The target was a bacterial type II toxin-antitoxin system toxin of the RelE/ParE family.

Target sequence: MRVFLNKWFCRWTKDERVPAATIWAVAEEVVAGNVEADLGGLLFKKRIPRQGEGKRSGYRVLVGFQKQGSNRVVFLYAFSKNQQANITTKERKALQLVAQAFLEATSEQLGQLLLKKEYMEIFENERDS

Starting minibinder: QEEEMTEREKHFFEIVVSLARNAISQGKKNTKFAKAFRTEKELDDFLKKHNSLSALIKKLEAV

In silico complex, binder last:
């Protein structure tokens, strides 16, 4: 399993102080099929509860994964339910297009995305800073 | 009348454009992005005419 964050998601985890270990654990759950919703188009919605907060302020993350494709999991967007109820149809379609393109990218195309820092790879037990 | 993008839609627009630009500039992948826009000039010309998430999605879905 290889786990990737787009540039925005990476900043979001730092702003919200979500550890890389938490993101890795969510990726493992998505690969196992344990998700809040399958949105189609290789896009999944997963809930992340907030530690020490009421259950009402949990996060939702939008994750790309292809079960029979590359062993990649890509985190594309996140929101809290107290900030928005859900993503729009237009936003979902955009994320589905991005998820499909990322998961279908060649190793060379992926390497260029990482080199340009459009996406970042995380690893199990990576220190979050 | 063009659709006005929200701040969230501008964010999604930028994500789609960034990935499209990368796929086109590499010239090595037959993706929806590379099929919809064969050159960065084609992408730039499209974005100049249509600065809309809806228009971009429709263009990509047509391939």
């Amino acid at each position: 399993m290889r786990v990737f964050l787009n540039k925005w998601f990476c900043r979001w985890t730092k702003d919200e102080r979500v550890p890389a270990a938490t993101i890795w654990a969510v990726a493992e759950e998505v690969v196992a099929g344990n998700v809040e919703a399958d949105l189609g188009g290789l896009l999944f919605k997963k809930r992340i509860p907030r530690q020490g907060e009421g259950k009402r302020s949990g996060y939702r993350v939008l994750v790309g994964f292809q079960k029979q494709g590359s062993n990649r999991v890509v985190f594309l967007y996140a929101f809290s339910k107290n900030q928005q109820a859900n993503i729009t149809t237009k936003e979902r379609k955009a994320l589905q297009l991005v998820a499909q393109a990322f998961l279908e990218a060649t190793s060379e195309q992926l390497g260029q995305l990482l080199l340009k820092k459009e996406y970042m790879e995380i690893f199990e037990n990576e220190r979050d800073s | 009348q063009e659709e006005e993008m929200t701040e969230r839609e501008k964010h999604f627009f930028e994500i789609v454009v960034s990935l499209a630009r990368n796929a086109i500039s590499q010239g090595k992948k037959n993706t929806k992005f590379a099929k919809a826009f064969r050159t960065e000039k084609e992408l730039d010309d499209f974005l100049k005419k249509h600065n809309s998430l809806s228009a971009l999605i429709k263009k990509l879905e047509a391939v």

Every structure and binding effect described here was computed, and none was measured.

## Step 1: Binder Glu3

Alanine went in place of Glu3, a loop residue that formed a salt bridge with target Lys90. Predicted binding was essentially unchanged, and the starting sequence remained the working design. Ala3 made no lasting contact, which suggested that the bridge had contributed little.

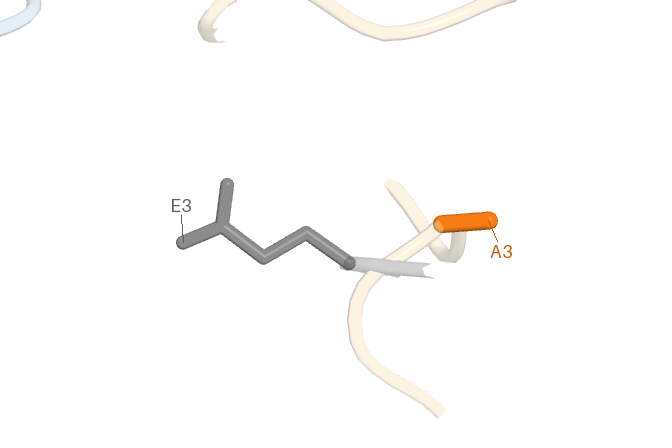
Alanine (orange) in place of Glu3 (gray), with the old binder overlaid on the new pose and no target residue (otherwise blue) near enough to draw. Only one of the repeated predictions is pictured each time, with dashes for its possible hydrogen bonds; a bond that most other predictions lack is treated as absent in the text.

## Step 2: Binder Leu53

Aspartate was tried in place of Leu53, which rested against target Lys90 from helix 4. Predicted binding was greatly reduced, and no reliable complex emerged. Despite the nearby lysine's positive charge, the site probably needed nonpolar bulk more than a short acid.

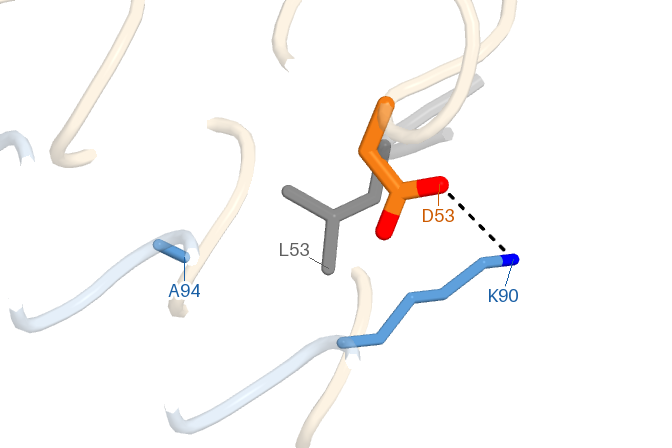
Aspartate in place of Leu53, with target Lys90 and Ala94.

## Step 3: Binder Leu53

Phenylalanine in place of Leu53 altered the same contact with target Lys90. The variant was superior by the score and became the working design. The ring reached target Glu91 and Ala94 as well as Lys90, and this broader coverage of the helix likely explained the gain. Elsewhere, binder Asn22 gained a hydrogen bond to target Gln109, while the losses included binder Glu9's salt bridge to target Lys90.

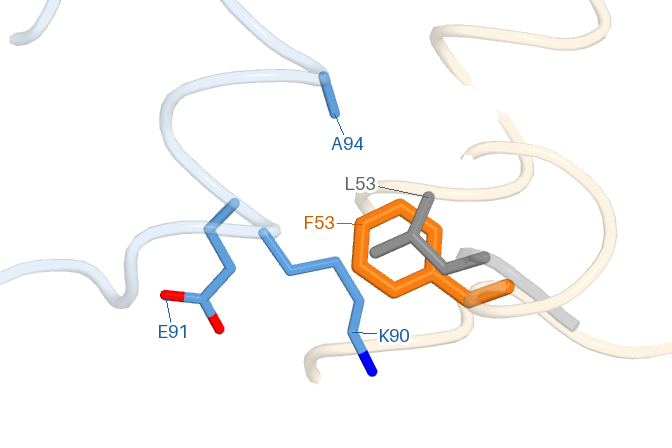
Phenylalanine in place of Leu53, with target Lys90, Glu91 and Ala94.

## Step 4: Binder Phe53

Valine went in place of Phe53, which covered target Lys90, Glu91 and Ala94. The result was far inferior by the score, with no dependable binding geometry. Valine was presumably too short to span this surface.

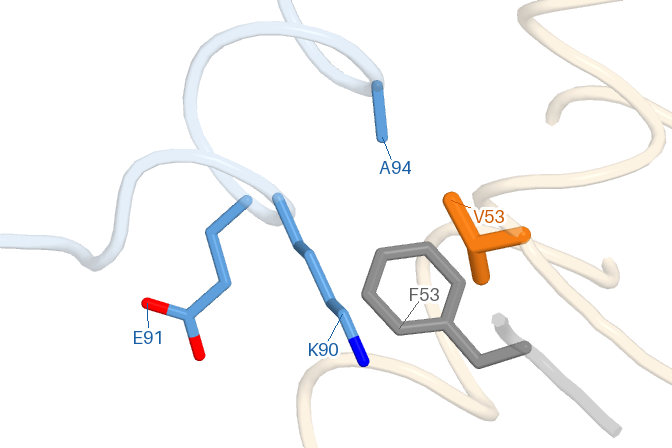
Valine in place of Phe53, with target Lys90, Glu91 and Ala94.

## Step 5: Binder Arg8

In helix 1, asparagine went in place of Arg8, the salt-bridge partner of target Glu91. Predicted binding was sharply reduced, and the binder could not be placed reliably. A short, neutral amide probably could not replace the ion pair.

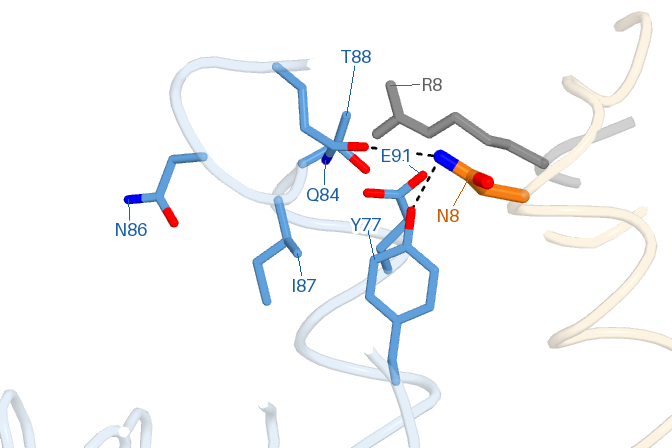
Asparagine in place of Arg8, near target Gln84, Asn86 and Glu91.

## Step 6: Binder Arg8

Glutamate in place of Arg8 reversed the charge that paired with target Glu91. By the score, this variant was far inferior. Its placement was uncertain, plausibly because two acids would repel each other.

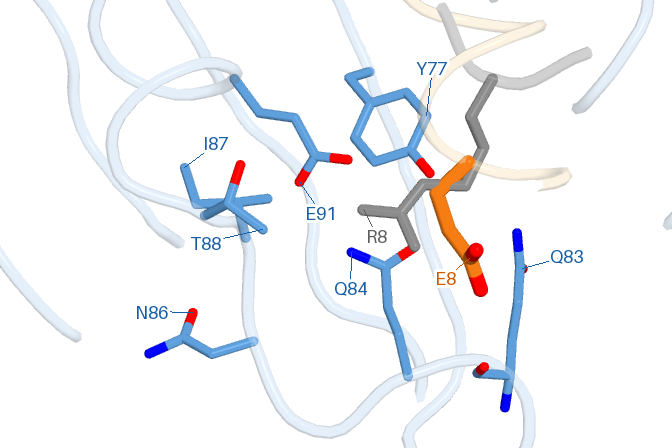
Glutamate in place of Arg8, near target Gln84, Asn86 and Glu91.

## Step 7: Binder Arg8 and Phe53

This step combined proline in place of Arg8 with tryptophan in place of Phe53. The arginine had paired with target Glu91, and the phenylalanine had lain against target Lys90, Glu91 and Ala94. Predicted binding was greatly reduced, without a convincing complex. Proline removed the charge and may have distorted the helix, but neither mutation could be judged separately.

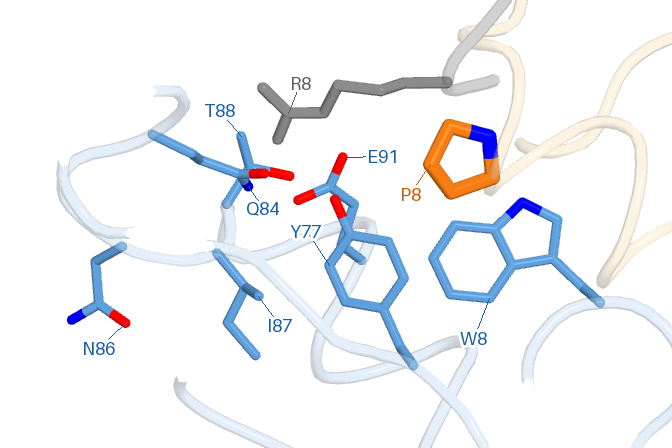
Proline in place of Arg8, near target Trp8, Tyr77 and Glu91.

## Step 8: Binder Arg8

Threonine came next in place of Arg8, again at the bridge to target Glu91. It proved far inferior by the score and gave no trustworthy arrangement. Together, the single mutations here suggested a need for arginine's positive charge, its reach, or both.

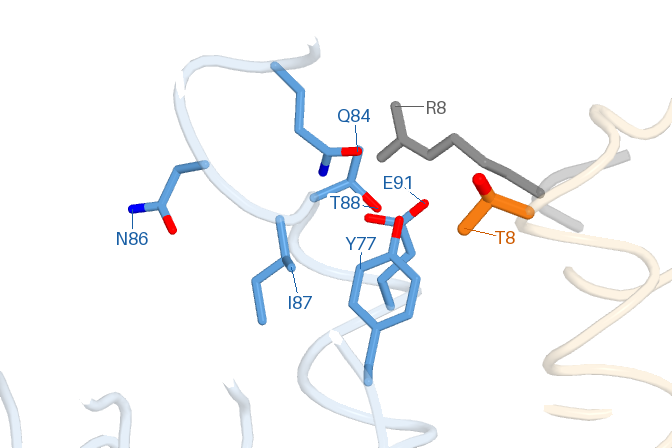
Threonine in place of Arg8, near target Gln84, Asn86 and Glu91.

## Step 9: Binder His11

Leucine went in place of His11, a helix 1 residue touching target Trp8 and Tyr77. Predicted binding was improved, and Leu11 joined Phe53 in the working design. Leucine kept both aromatic partners, while binder Leu19 regained contact with target Leu113 and binder Phe12 lost target Ala94. A nonpolar side chain may have suited the rings in this setting, though the contacts did not settle the reason.

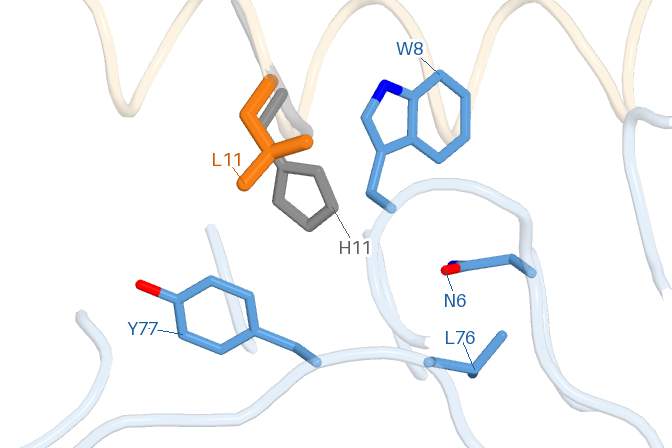
Leucine in place of His11, near target Trp8 and Tyr77.

## Step 10: Binder Phe53

Leucine returned in place of Phe53, the ring over target Lys90, Glu91 and Ala94. The reversal was inferior by the score. Leucine touched only Lys90, and binder Asn22 lost its hydrogen bond to target Gln109. This mirrored step 3 and supported the value of the wider ring.

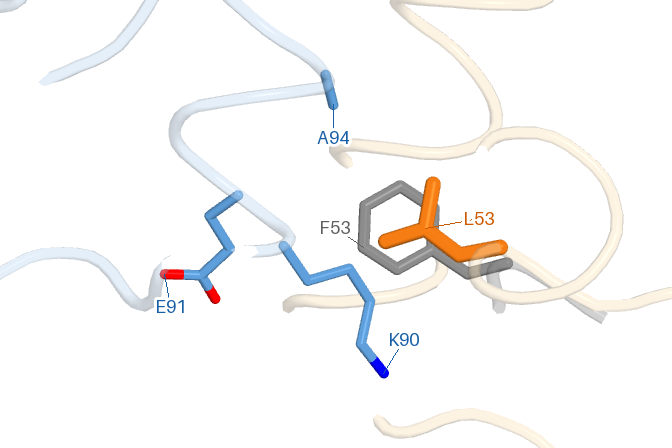
Leucine in place of Phe53, with target Lys90, Glu91 and Ala94.

## Step 11: Binder Arg8 and Ile57

Leucine in place of Arg8 accompanied proline in place of Ile57. Arg8 had bonded to target Gln84 and Glu91, and Ile57 had met target Lys90 and Ala94. Predicted binding was severely reduced, leaving the complex undefined. The lost charge, a proline disrupting helix 4, or both could have been responsible.

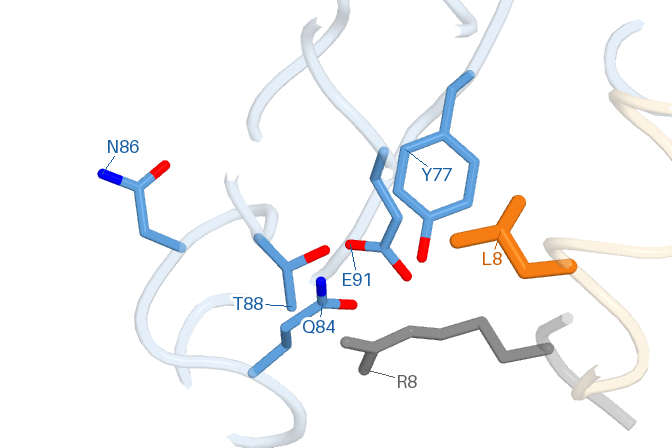
Leucine in place of Arg8, near target Tyr77, Gln84 and Glu91.

## Step 12: Binder Ser18

Methionine went in place of Ser18, which hydrogen-bonded from helix 1 to target Glu118. The variant was far inferior by the score and had no reliable placement. Methionine lacked the hydroxyl for that bond and may also have crowded the site.

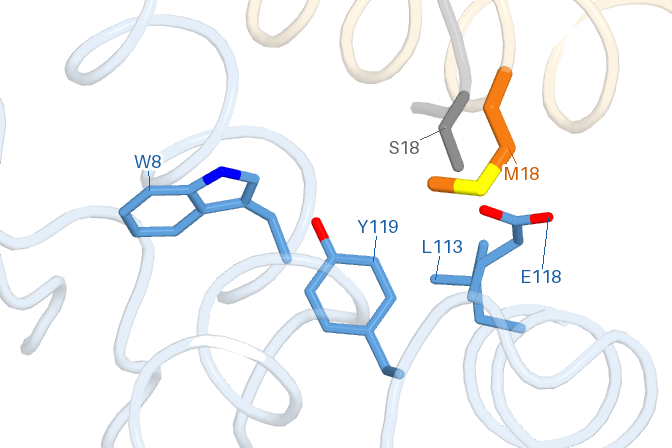
Methionine in place of Ser18, with target Trp8, Leu113, Glu118 and Tyr119.

## Step 13: Binder Lys28

Leucine was put in place of Lys28, a loop residue that touched target Gln109 and hydrogen-bonded to the backbone of target Glu104. Predicted binding was greatly reduced. Leucine retained only the Gln109 contact, and hydrogen bonds from binder Arg8 and Asn22 also disappeared. Lysine's polar tip had probably helped anchor the loop.

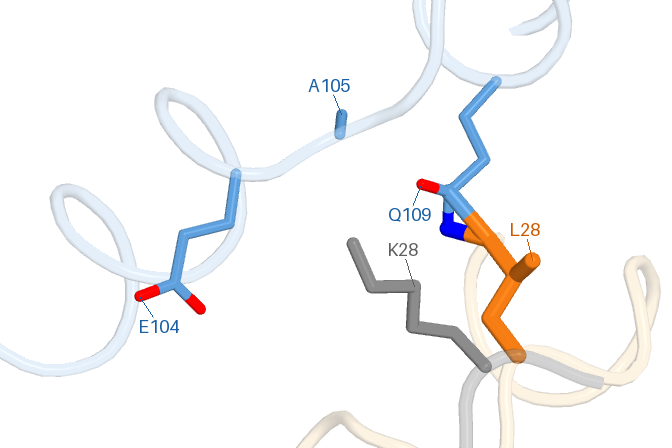
Leucine in place of Lys28, with target Glu104, Ala105 and Gln109.

## Step 14: Binder Ile57

Methionine went in place of Ile57, which sat against target Lys90 and Ala94. Superior by the score, this variant became the working design. Met57 kept both partners and added target Lys93, although binder Ser54 and Glu61 lost some packing. Its flexible, unbranched chain likely fitted better along the lysines' hydrocarbon stems.

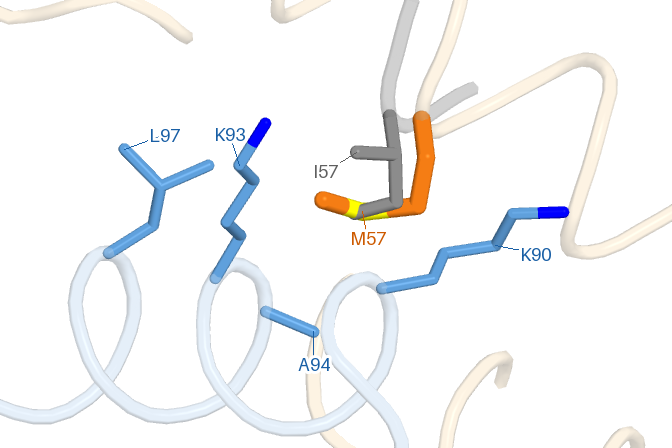
Methionine in place of Ile57, with target Lys90, Lys93, Ala94 and Leu97.

## Step 15: Binder Phe12 and Asn22

Helix 1 received isoleucine in place of Phe12 and aspartate in place of Asn22. Phe12 had contacted target Tyr77, Glu91 and Leu95, while Asn22 had hydrogen-bonded to target Gln109 and touched target Leu113. Predicted binding was sharply reduced. Ile12 lost Tyr77 and Asp22 lost Gln109, and new contacts from binder Arg8 evidently did not compensate. Either mutation might have caused the decline.

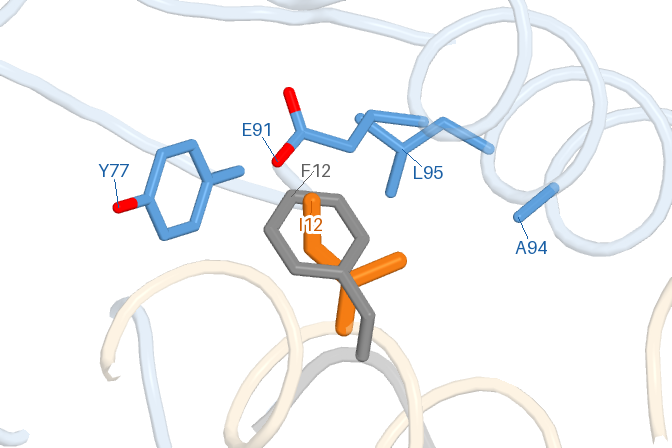
Isoleucine in place of Phe12, with target Tyr77, Glu91, Ala94 and Leu95.

## Step 16: Binder Gln26

Leucine was tried in place of Gln26, which leaned on target Gln109 from helix 1. The result was far inferior by the score. Leu26 added target Gln112 and Leu113, but binder Ile15 lost target Val98, and binder Leu19 lost target Phe102 and Tyr119. Extra packing at one end may have unseated the middle of the helix.

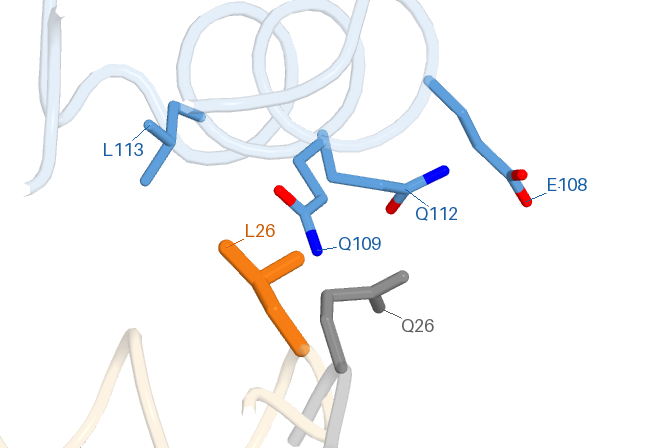
Leucine in place of Gln26, near target Gln109, Gln112 and Leu113.

## Step 17: Binder Leu11 and Leu19

Histidine returned in place of Leu11, together with alanine in place of Leu19. Leu11 had touched target Trp8 and Tyr77, and Leu19 had lain among target Val98, Ala101, Phe102 and Tyr119. Predicted binding was improved, and both mutations entered the working design.

His11 touched and hydrogen-bonded to target Trp8, while Ala19 kept only target Val98. Some neighboring contacts lapsed, but binder Glu14 gained a salt bridge to target Arg11, binder Ile15 reached target Trp8, and binder Asn22 hydrogen-bonded to target Glu118. The smaller alanine perhaps let helix 1 settle differently, though the gain belonged to the pair.

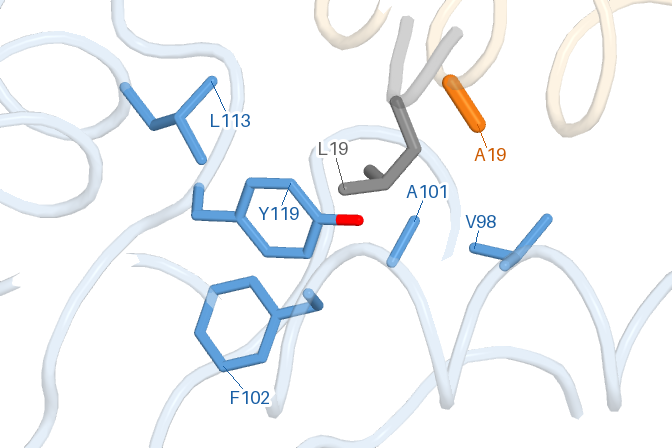
Alanine in place of Leu19, near target Val98, Ala101, Phe102 and Tyr119.

## Step 18: Binder His11

Tyrosine went in place of His11, the hydrogen-bond partner of target Trp8. Predicted binding was reduced. Tyr11 touched target Trp8 and Tyr77 and bonded to target Asn6 and the Leu76 backbone, but binder Glu14, Ile15 and Ala19 lost their contacts with target Arg11, Trp8 and Val98, respectively. The larger ring probably displaced its neighbors.

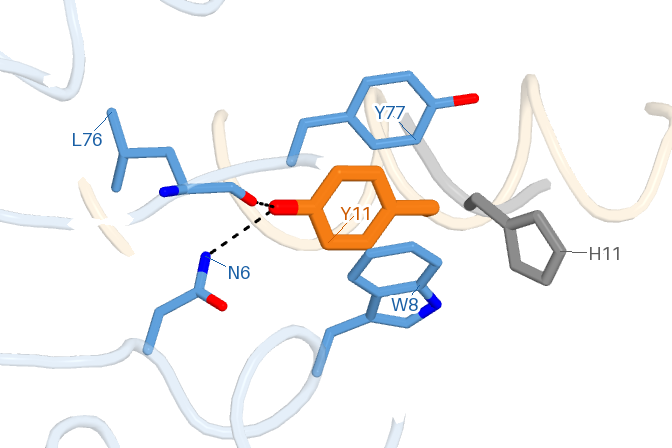
Tyrosine in place of His11, with target Asn6, Trp8, Leu76 and Tyr77.

## The final design

The best design came from step 17 and was far superior to the start by the score. It carried alanine in place of Leu19, phenylalanine in place of Leu53 and methionine in place of Ile57.

Final sequence: QEEEMTEREKHFFEIVVSAARNAISQGKKNTKFAKAFRTEKELDDFLKKHNSFSALMKKLEAV

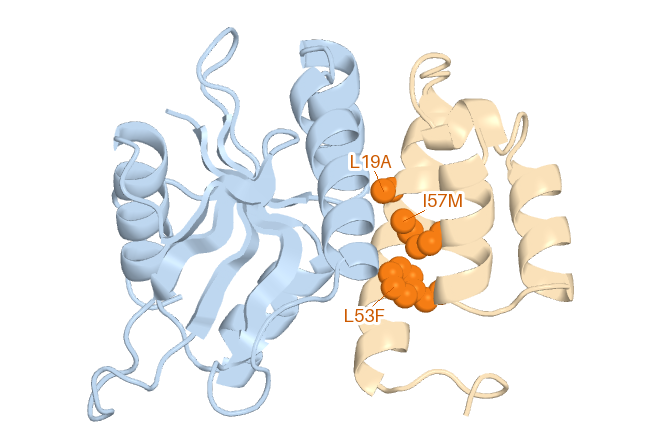
The whole final complex, with the target pale blue, the binder pale orange and side chains differing from the start as orange spheres.

The predictions favored nonpolar coverage of the target helix around Lys90 to Val98, supplied by the binder's aromatic Phe53 and flexible Met57, alongside Phe12, Ile15, Phe33 and Leu60. Around this patch they favored polar binder residues: a long, positive Arg8 facing target Glu91, a small Ser18, a hydrogen-bonding Gln26 and Lys28 reaching the target backbone. Near target Trp8, a medium-sized residue suited binder position 11, either leucine with Leu19 or, better, histidine with Ala19.

They disfavored replacing binder Arg8, placing short or acidic residues at position 53, and putting hydrophobic side chains at positions 18, 26 or 28. Proline in the helices appeared only in paired mutations, both with greatly reduced predicted binding. Extra local contacts, as with Leu26 and Tyr11, did not improve predicted binding when the rest of helix 1 lost its fit.